Engineer: How does a binder grip a helix rich in alanine and glutamate, with little to bury and much charge to accommodate, beside an exposed strand? That is the site on this integron gene cassette protein from Rhodococcus.

The target is: MSYDFGIWKRAATTKTAMVLDAWHAITQEHGHPAMGDFDAEAVLAEIAALFPGEATDPDNALIASSGRDGETAWIIIHAPHSAVARYTGVLMEVALSHGLMLWDPQRGAVSVARTV

The starting minibinder is: RKYFLSEQRYSFDLSKKYKLEVPTYFYPDDDYYYFVFIFKLIDLDKDKYKAYPVPIKKIKLDDDDDLEEVKRRLTPELIEDALRRFRRIIERRR

This is the structural model for those sequences.
């Protein structure tokens, strides 16, 4: 029904095969060693501010959360299918500007900030 | 114009197991700012939490607004609105 995105900090030991396992863990509210720590609430607030139309209409409210399990943090966004391109663009820009990865489990696609 | 400022506005115990903390941020845009309430539902037994955003569309930004003026616009009525929206989020997910 929804189109999902994950955002988290890639741990230095992360291999590509771990990304799907990490996604499954956070959908069950558990952390994963492939994830590091970051200020998830600040990033979540920035994301919410970039989707204000959804905030003013209860039927289009942003469906999002962040979570923490010990030293591991993450963000999950559920996008309406009609808006996937807009969500992808905004979320990718936010994630990369904070040194975070964007996971799109529907396409199996990962976007990461390049190292400076 | 891309500043976020975190300020803890509410913290109260819901039960022996759960605590609610509500840091508040704002995100200034060209002519406006948005308040975003982050409702952190903390599981005291498990060292875990989950947080939910409640953005409230906002007010025209004056050229001479500063942080204290922005904080003054966090009225009890606005916070009560955010709490009502948070309750709907929780009810739909549980």
């Amino acid at each position: 029904m929804s189109y999902d995105f994950g955002i988290w900090k890639r741990a230095a030991t992360t291999k590509t095969a771990m990304v799907l396992d990490a996604w499954h863990a956070i959908t069950q509210e558990h952390g994963h060693p492939a994830m590091g720590d970051f200020d998830a609430e600040a990033v979540l607030a920035e994301i919410a501010a970039l989707f204000p139309g959804e905030a003013t209409d209860p039927d289009n409210a942003l469906i999002a959360s962040s979570g923490r399990d010990g030293e591991t943090a993450w963000i999950i966004i559920h996008a309406p299918h009609s808006a996937v391109a807009r969500y992808t663009g905004v979320l990718m820009e936010v994630a990369l500007s904070h040194g975070l990865m964007l996971w799109d489990p529907q396409r199996g696609a990962v976007s990461v900030a390049r190292t400076v | 114009r891309k500043y976020f400022l975190s300020e803890q506005r509410y913290s109260f115990d819901l039960s022996k197991k759960y605590k609610l903390e509500v840091p508040t941020y704002f995100y200034p845009d060209d002519d406006y700012y948005y308040f975003v309430f982050i409702f952190k539902l903390i599981d005291l037994d498990k060292d875990k939490y989950k947080a939910y955003p409640v953005p409230i569309k906002k007010i025209k930004l004056d050229d001479d607004d500063d942080l204290e003026e922005v904080k003054r616009r966090l009225t009890p009525e606005l916070i009560e609105d955010a709490l009502r929206r948070f309750r709907r989020i929780i009810e739909r997910r549980r």

Analyst: It lays a sheet across the target's helix and pairs its fourth strand with the target's S66 and R68. All structures and changes in binding here are predictions, not measurements.

Engineer: Each step alters the binder, starting from the parent, the best design so far. First come F4->M, K48->L and K50->A. F4 lies against the target's helix, K48 hydrogen-bonds to its E29 backbone, and K50 forms a salt bridge with that glutamate.

Analyst: These are predicted to destabilize the complex, so the parent stays. Both links to target E29 vanish, M4 loses the helix, and the binder shifts. Removing polar anchors may contribute.

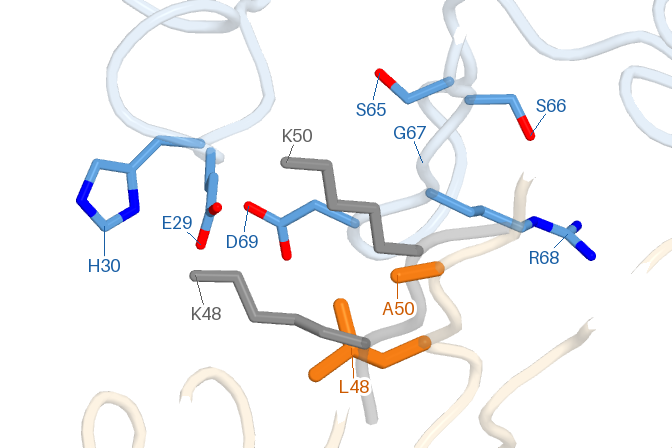
K48->L and K50->A near target E29, S65 and D69, with old side chains gray, new ones orange and target residues blue. These views use one predicted model apiece and draw its polar contacts as dashes; the description keeps to bonds found in a majority of the models.

Engineer: What about K40->Y and A51->F? Both original residues touch target E41, and A51 pairs with the target's S66 backbone.

Analyst: The pair is computed to be strongly unfavorable, with no reliable binding arrangement. Two added rings may crowd the space around that glutamate.

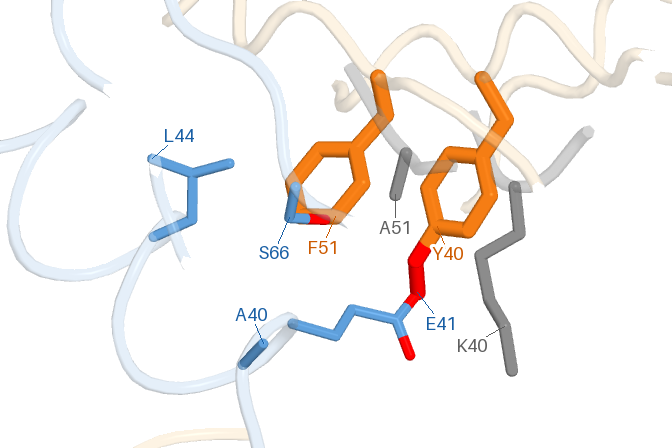
A51->F and K40->Y beside target E41, L44 and S66.

Engineer: Next are V36->N, Y49->K and P53->V. V36 covers target A45, Y49 hydrogen-bonds to target E41 and R68, and P53 meets target L44 and A64.

Analyst: They are predicted to destabilize the complex greatly, leaving its geometry uncertain. Asparagine brings polarity to a nonpolar patch, and lysine may be repelled by target R68, but neither effect is isolated.

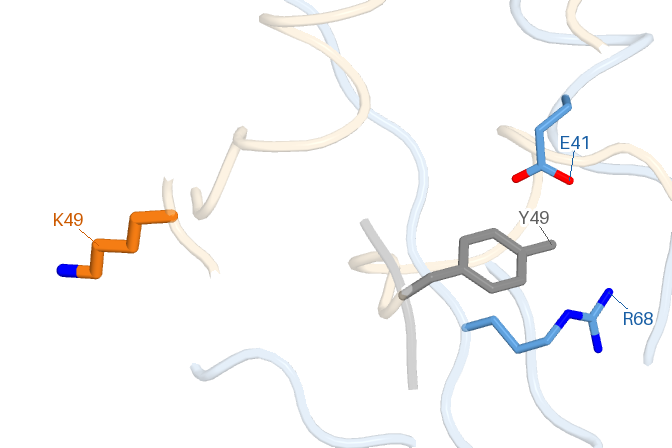
Y49->K, overlaid on the parent's pose, with target E41 and R68.

Engineer: And V36->W, K48->D and A51->S? The originals contact target A45, E29 and E41, respectively.

Analyst: This set is computed to be very unfavorable, and no dependable placement emerges. Tryptophan may be too bulky, or aspartate repelled by target E29 and D69. The serine cannot be judged separately.

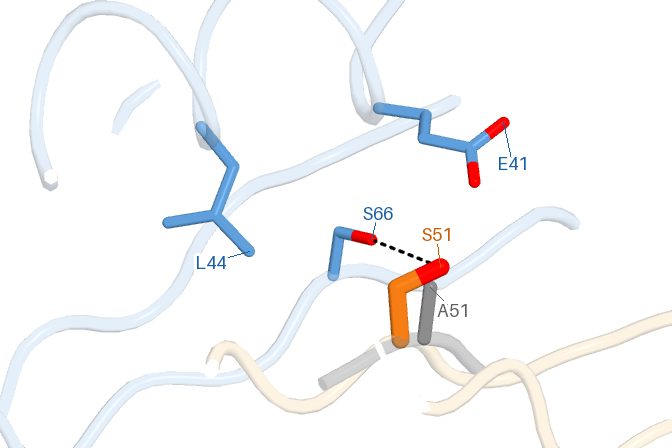
A51->S near target E41, L44 and S66.

Engineer: Consider Y49->D with P55->M. Y49 spans target E41 and R68, while P55 rests on target A48 and A55.

Analyst: The prediction is a large destabilization, without a trustworthy pose. Aspartate lacks tyrosine's reach and adds negative charge to an acidic area, which may matter alongside the lost proline.

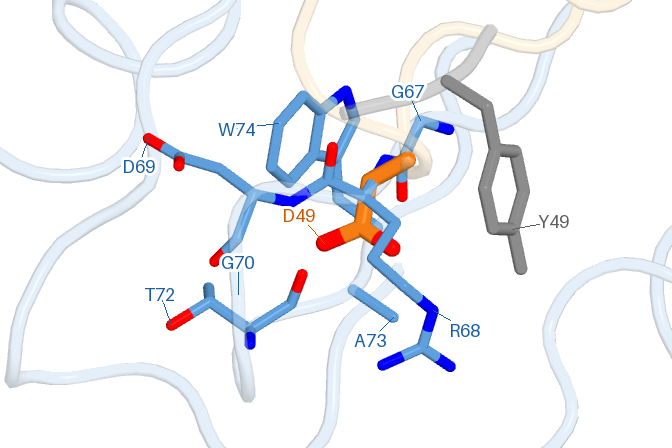
Y49->D, overlaid on the parent's pose, near target R68, D69 and G70.

Engineer: How do Y49->Q and K50->G fare? These neighbors engage target E41, R68 and E29.

Analyst: They are computed to be highly unfavorable, and the binder's position is unresolved. Glutamine has no ring, while glycine forfeits the salt bridge and may loosen the pairing strand.

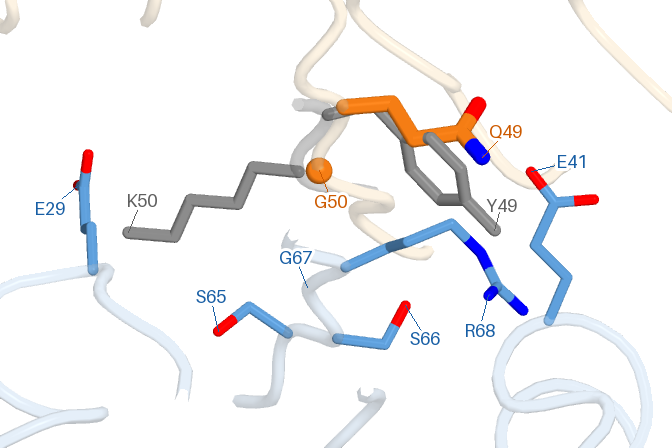
Y49->Q and K50->G with target E29, E41 and R68.

Engineer: Take Y34->S, V36->M and R93->W. Y34 touches target P52, V36 covers target A45, and R93 grazes the target's strand around A64.

Analyst: Together they are predicted to destabilize the complex severely, with no credible docking. Given the asparagine and tryptophan variants, position 36 may need valine's compact shape, though each had companion substitutions.

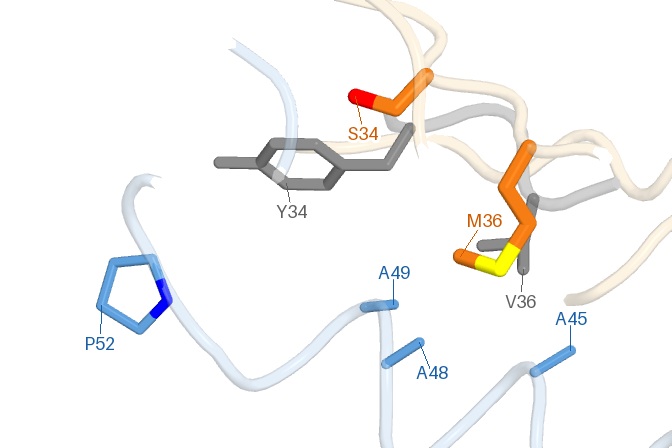
V36->M and Y34->S facing target A45, A49 and P52.

Engineer: Now F4->H, Y27->R and K57->H. Both aromatic residues lie on target E46 and A49, and K57 meets target T56.

Analyst: The result is computed to be unfavorable. None of the replacements holds a lasting contact, although binder Y3 takes up target E46 and A49. Polar groups probably cover this surface less well.

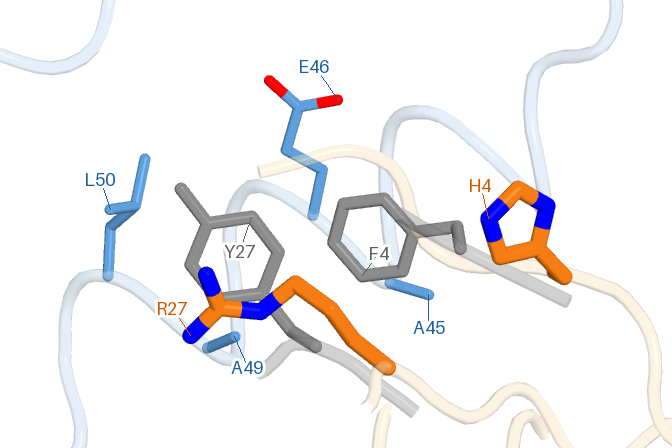
Y27->R and F4->H near target A45, E46 and A49.

Engineer: What of A51->S with D81->E? A51 sits against target E41, while D81 makes no persistent target contact.

Analyst: These are predicted to stabilize the complex, and this becomes the parent. S51 keeps the backbone pairing with target S66 and adds a hydrogen bond to target E41. E81 stays unengaged, but binder R92 gains a salt bridge to target D59. The small hydroxyl plausibly helps, suggesting that its companions caused the earlier setback, though it is never tested alone.

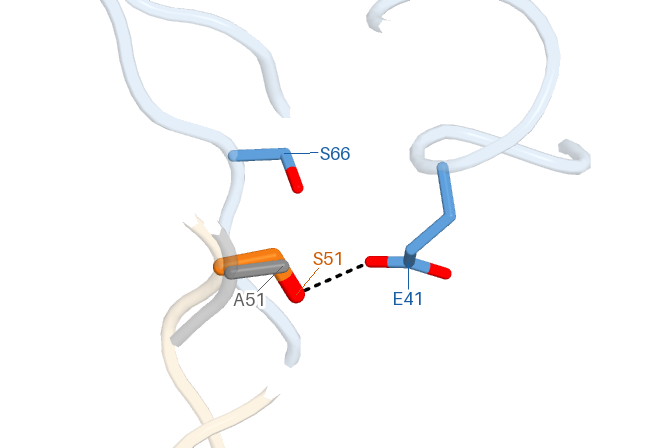
A51->S with target E41 and S66.

Engineer: From there, Y27->Q and Y52->V? Y27 covers target A45, E46 and A49, hydrogen-bonding to the E46 backbone, and Y52 touches target S65.

Analyst: They are computed to be strongly unfavorable, yielding no convincing arrangement. Losing two broad rings may leave too little surface against the target.

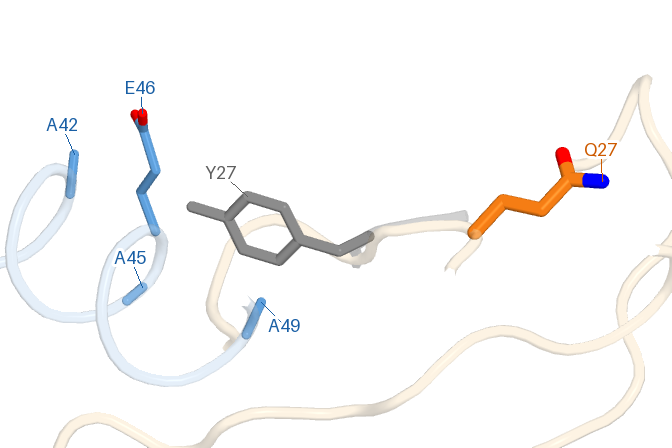
Y27->Q, overlaid on the parent's pose, by target A45, E46 and A49.

Engineer: Then I38->M, K48->T and I89->V. I38 contacts target E41, L44 and A45, K48 hydrogen-bonds to target E29 and H30, and I89 has no regular partner.

Analyst: A large destabilization is predicted. M38 loses target A45, T48 touches target R68 and D69 but lacks lysine's hydrogen bonds, and V89 only brushes target A61. Binder Y49 also loses its bond to target E41. Isoleucine's branching and lysine's reach may both matter.

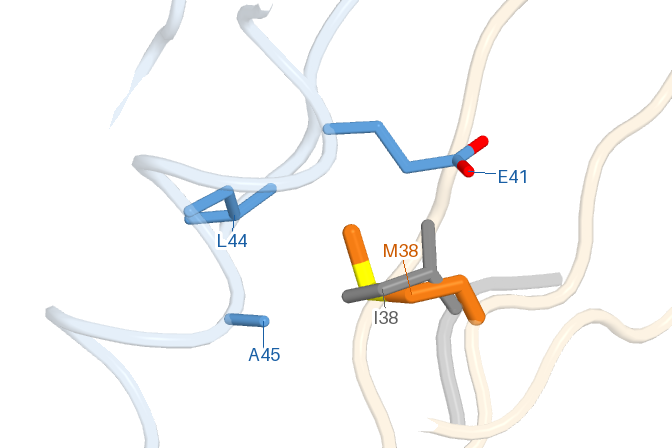
I38->M against target E41, L44 and A45.

Engineer: How about K2->N and P53->K? K2 skims target A42 and E46, and P53 nestles among target L44, A48 and A64.

Analyst: That is computed to be very unfavorable, with no well-defined pose. Lysine would put a long, charged chain into a small nonpolar hollow, the likelier difficulty.

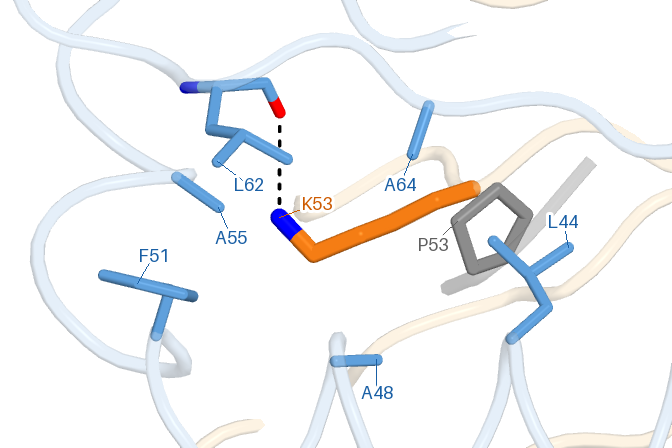
P53->K among target L44, A48 and A64.

Engineer: Next, K2->L, D13->E and Y34->Q. K2 is only lightly engaged, D13 has no stable partner, and Y34 leans on target P52.

Analyst: The combination is predicted to stabilize the complex and becomes the parent. L2 settles onto target A42, A45 and E46, Q34 hydrogen-bonds to the target's A49 backbone, and E13 remains unengaged. Leucine suits alanine methyl groups, and glutamine can reach an exposed carbonyl, so either or both may help.

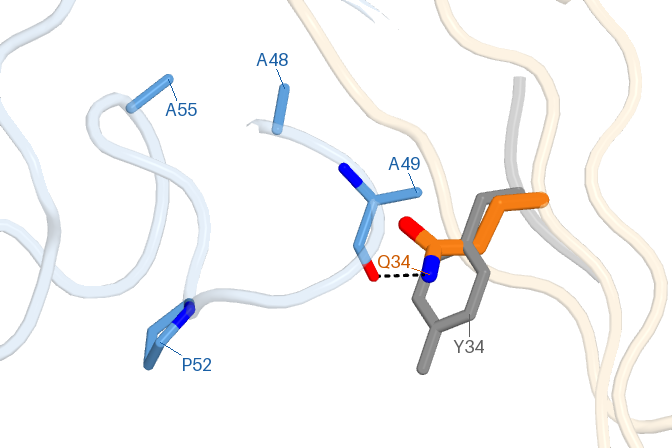
Y34->Q near target A48, A49 and P52.

Engineer: And D47->N with Y49->S? D47 pairs with the target's G70 backbone, and Y49 still spans target E41 and R68.

Analyst: These are computed to be unfavorable. Both backbone pairings survive, but S49 loses tyrosine's side-chain contacts. Binder K40 forms a salt bridge with target E41 while approaching the like-charged R68. Backbone pairing apparently cannot make up for the tyrosine.

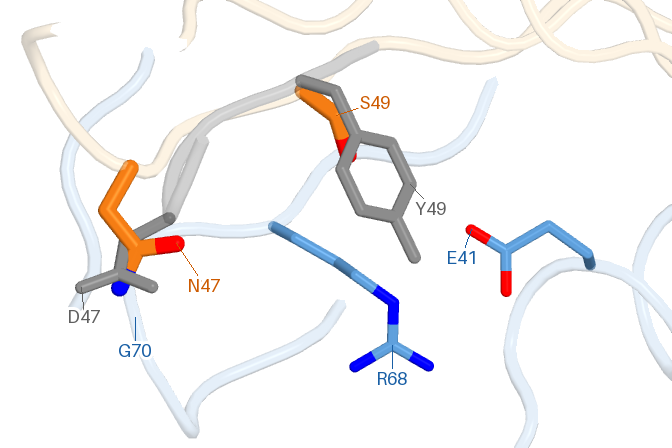
Y49->S and D47->N with target E41, R68 and G70.

Engineer: Consider P23->I, Y27->F and D47->N. P23 has no consistent contact, Y27 now touches target A49 and L50, and D47 pairs with target G70.

Analyst: They are predicted to destabilize the complex. I23 reaches target E41 and F27 covers target A45, E46 and A49, but N47 loses its pairing. Binder Q34 and R93 also lose hydrogen bonds to the target's backbone, which may outweigh the added packing.

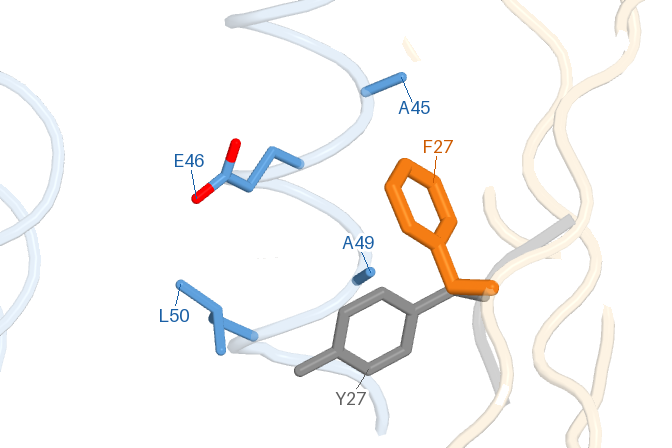
Y27->F beside target A45, E46, A49 and L50.

Engineer: What about V36->S, D47->E and R92->K? V36 covers target A45 and A49, D47 pairs with target G70, and R92 now forms a salt bridge with target E54.

Analyst: The outcome is computed to be highly unfavorable, with the binder's placement in doubt. Two substitutions preserve charge, so suspicion falls on serine giving up valine's nonpolar fit, though it is not isolated.

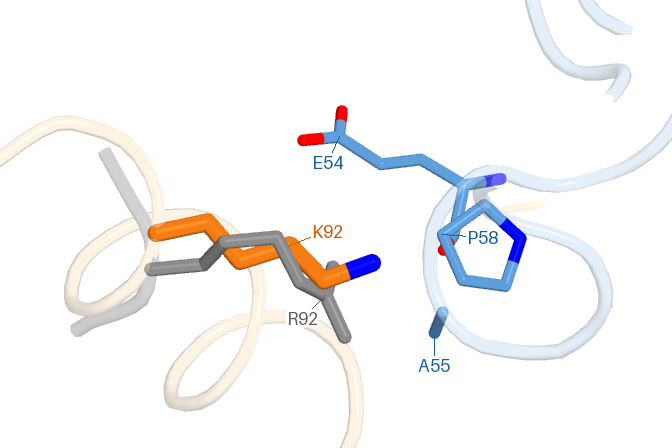
R92->K, overlaid on the parent's pose, near target E54, A55 and P58.

Engineer: Take Y27->F with K57->P. Y27 rests on target A49 and L50, and K57 no longer holds a contact.

Analyst: This pair is predicted to destabilize the complex. P57 touches target A55, while F27 again trades target L50 for A45 and E46, and binder Q34 again loses its hydrogen bond. The repetition implicates phenylalanine, although the contacts do not explain why the hydroxyl would matter.

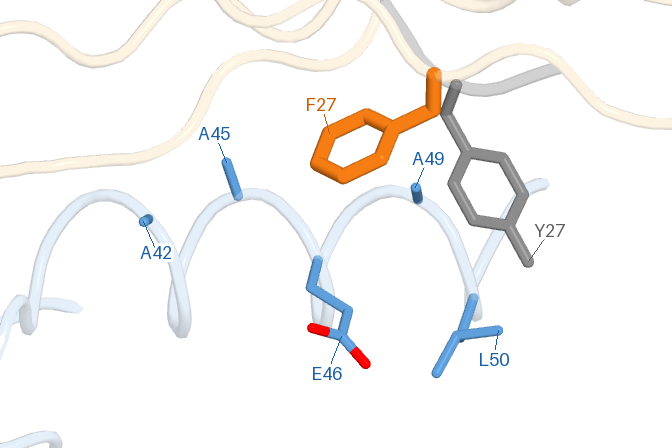
Y27->F along target A45, E46, A49 and L50.

Engineer: And Y49->F, P53->D and R85->K? Y49 bonds to target E41 and R68, P53 fills the hollow by target L44, and R85 touches target A55 and T56.

Analyst: They are computed to be strongly unfavorable, and no reliable complex emerges. Phenylalanine lacks the hydrogen-bonding hydroxyl, and aspartate would bury a charge. Either could be responsible.

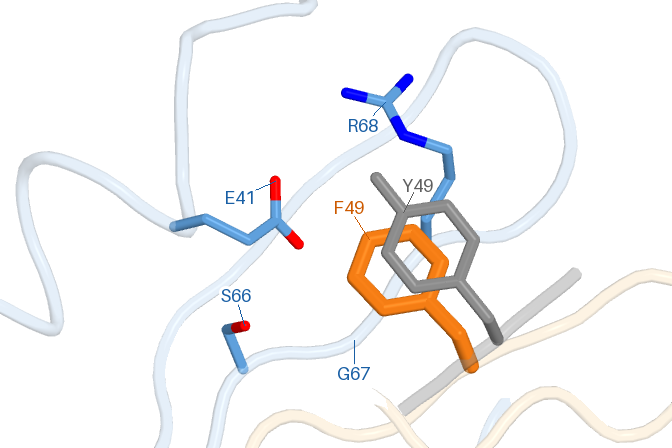
Y49->F, overlaid on the parent's pose, with target E41, S66 and R68.

Engineer: Which design is best overall?

Analyst: The one carrying A51->S, D81->E, K2->L, D13->E and Y34->Q. Its complex is predicted to be far more stable than the starting one, with a confidently modelled interface.

Its sequence is: RLYFLSEQRYSFELSKKYKLEVPTYFYPDDDYYQFVFIFKLIDLDKDKYKSYPVPIKKIKLDDDDDLEEVKRRLTPELIEEALRRFRRIIERRR

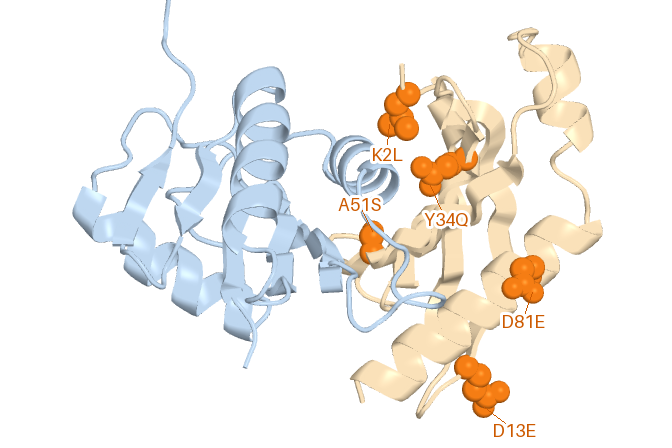
The final complex, with the target pale blue, the binder pale orange and side chains that differ from the start as orange spheres.

Engineer: So what does this target want?

Analyst: The predictions favor a binder strand paired with target S66 and R68. Along it, they favor lysines at 48 and 50 for target E29, tyrosine at 49 spanning target E41 and R68, a small hydrogen-bond donor at 51, and proline at 53 in the nonpolar hollow.

Over the target's helix, they favor binder L2, V36 and I38 for nonpolar fit, tyrosines at 25 and 27 for breadth, and Q34 for a backbone hydrogen bond. Binder R92 and R93 complement target E54.

They disfavor charge at binder position 53, added bulk at 40 and 51 together, polar or oversized residues at 36, and replacing Y27 or Y49. Since the substitutions come in groups, each individual preference remains an inference.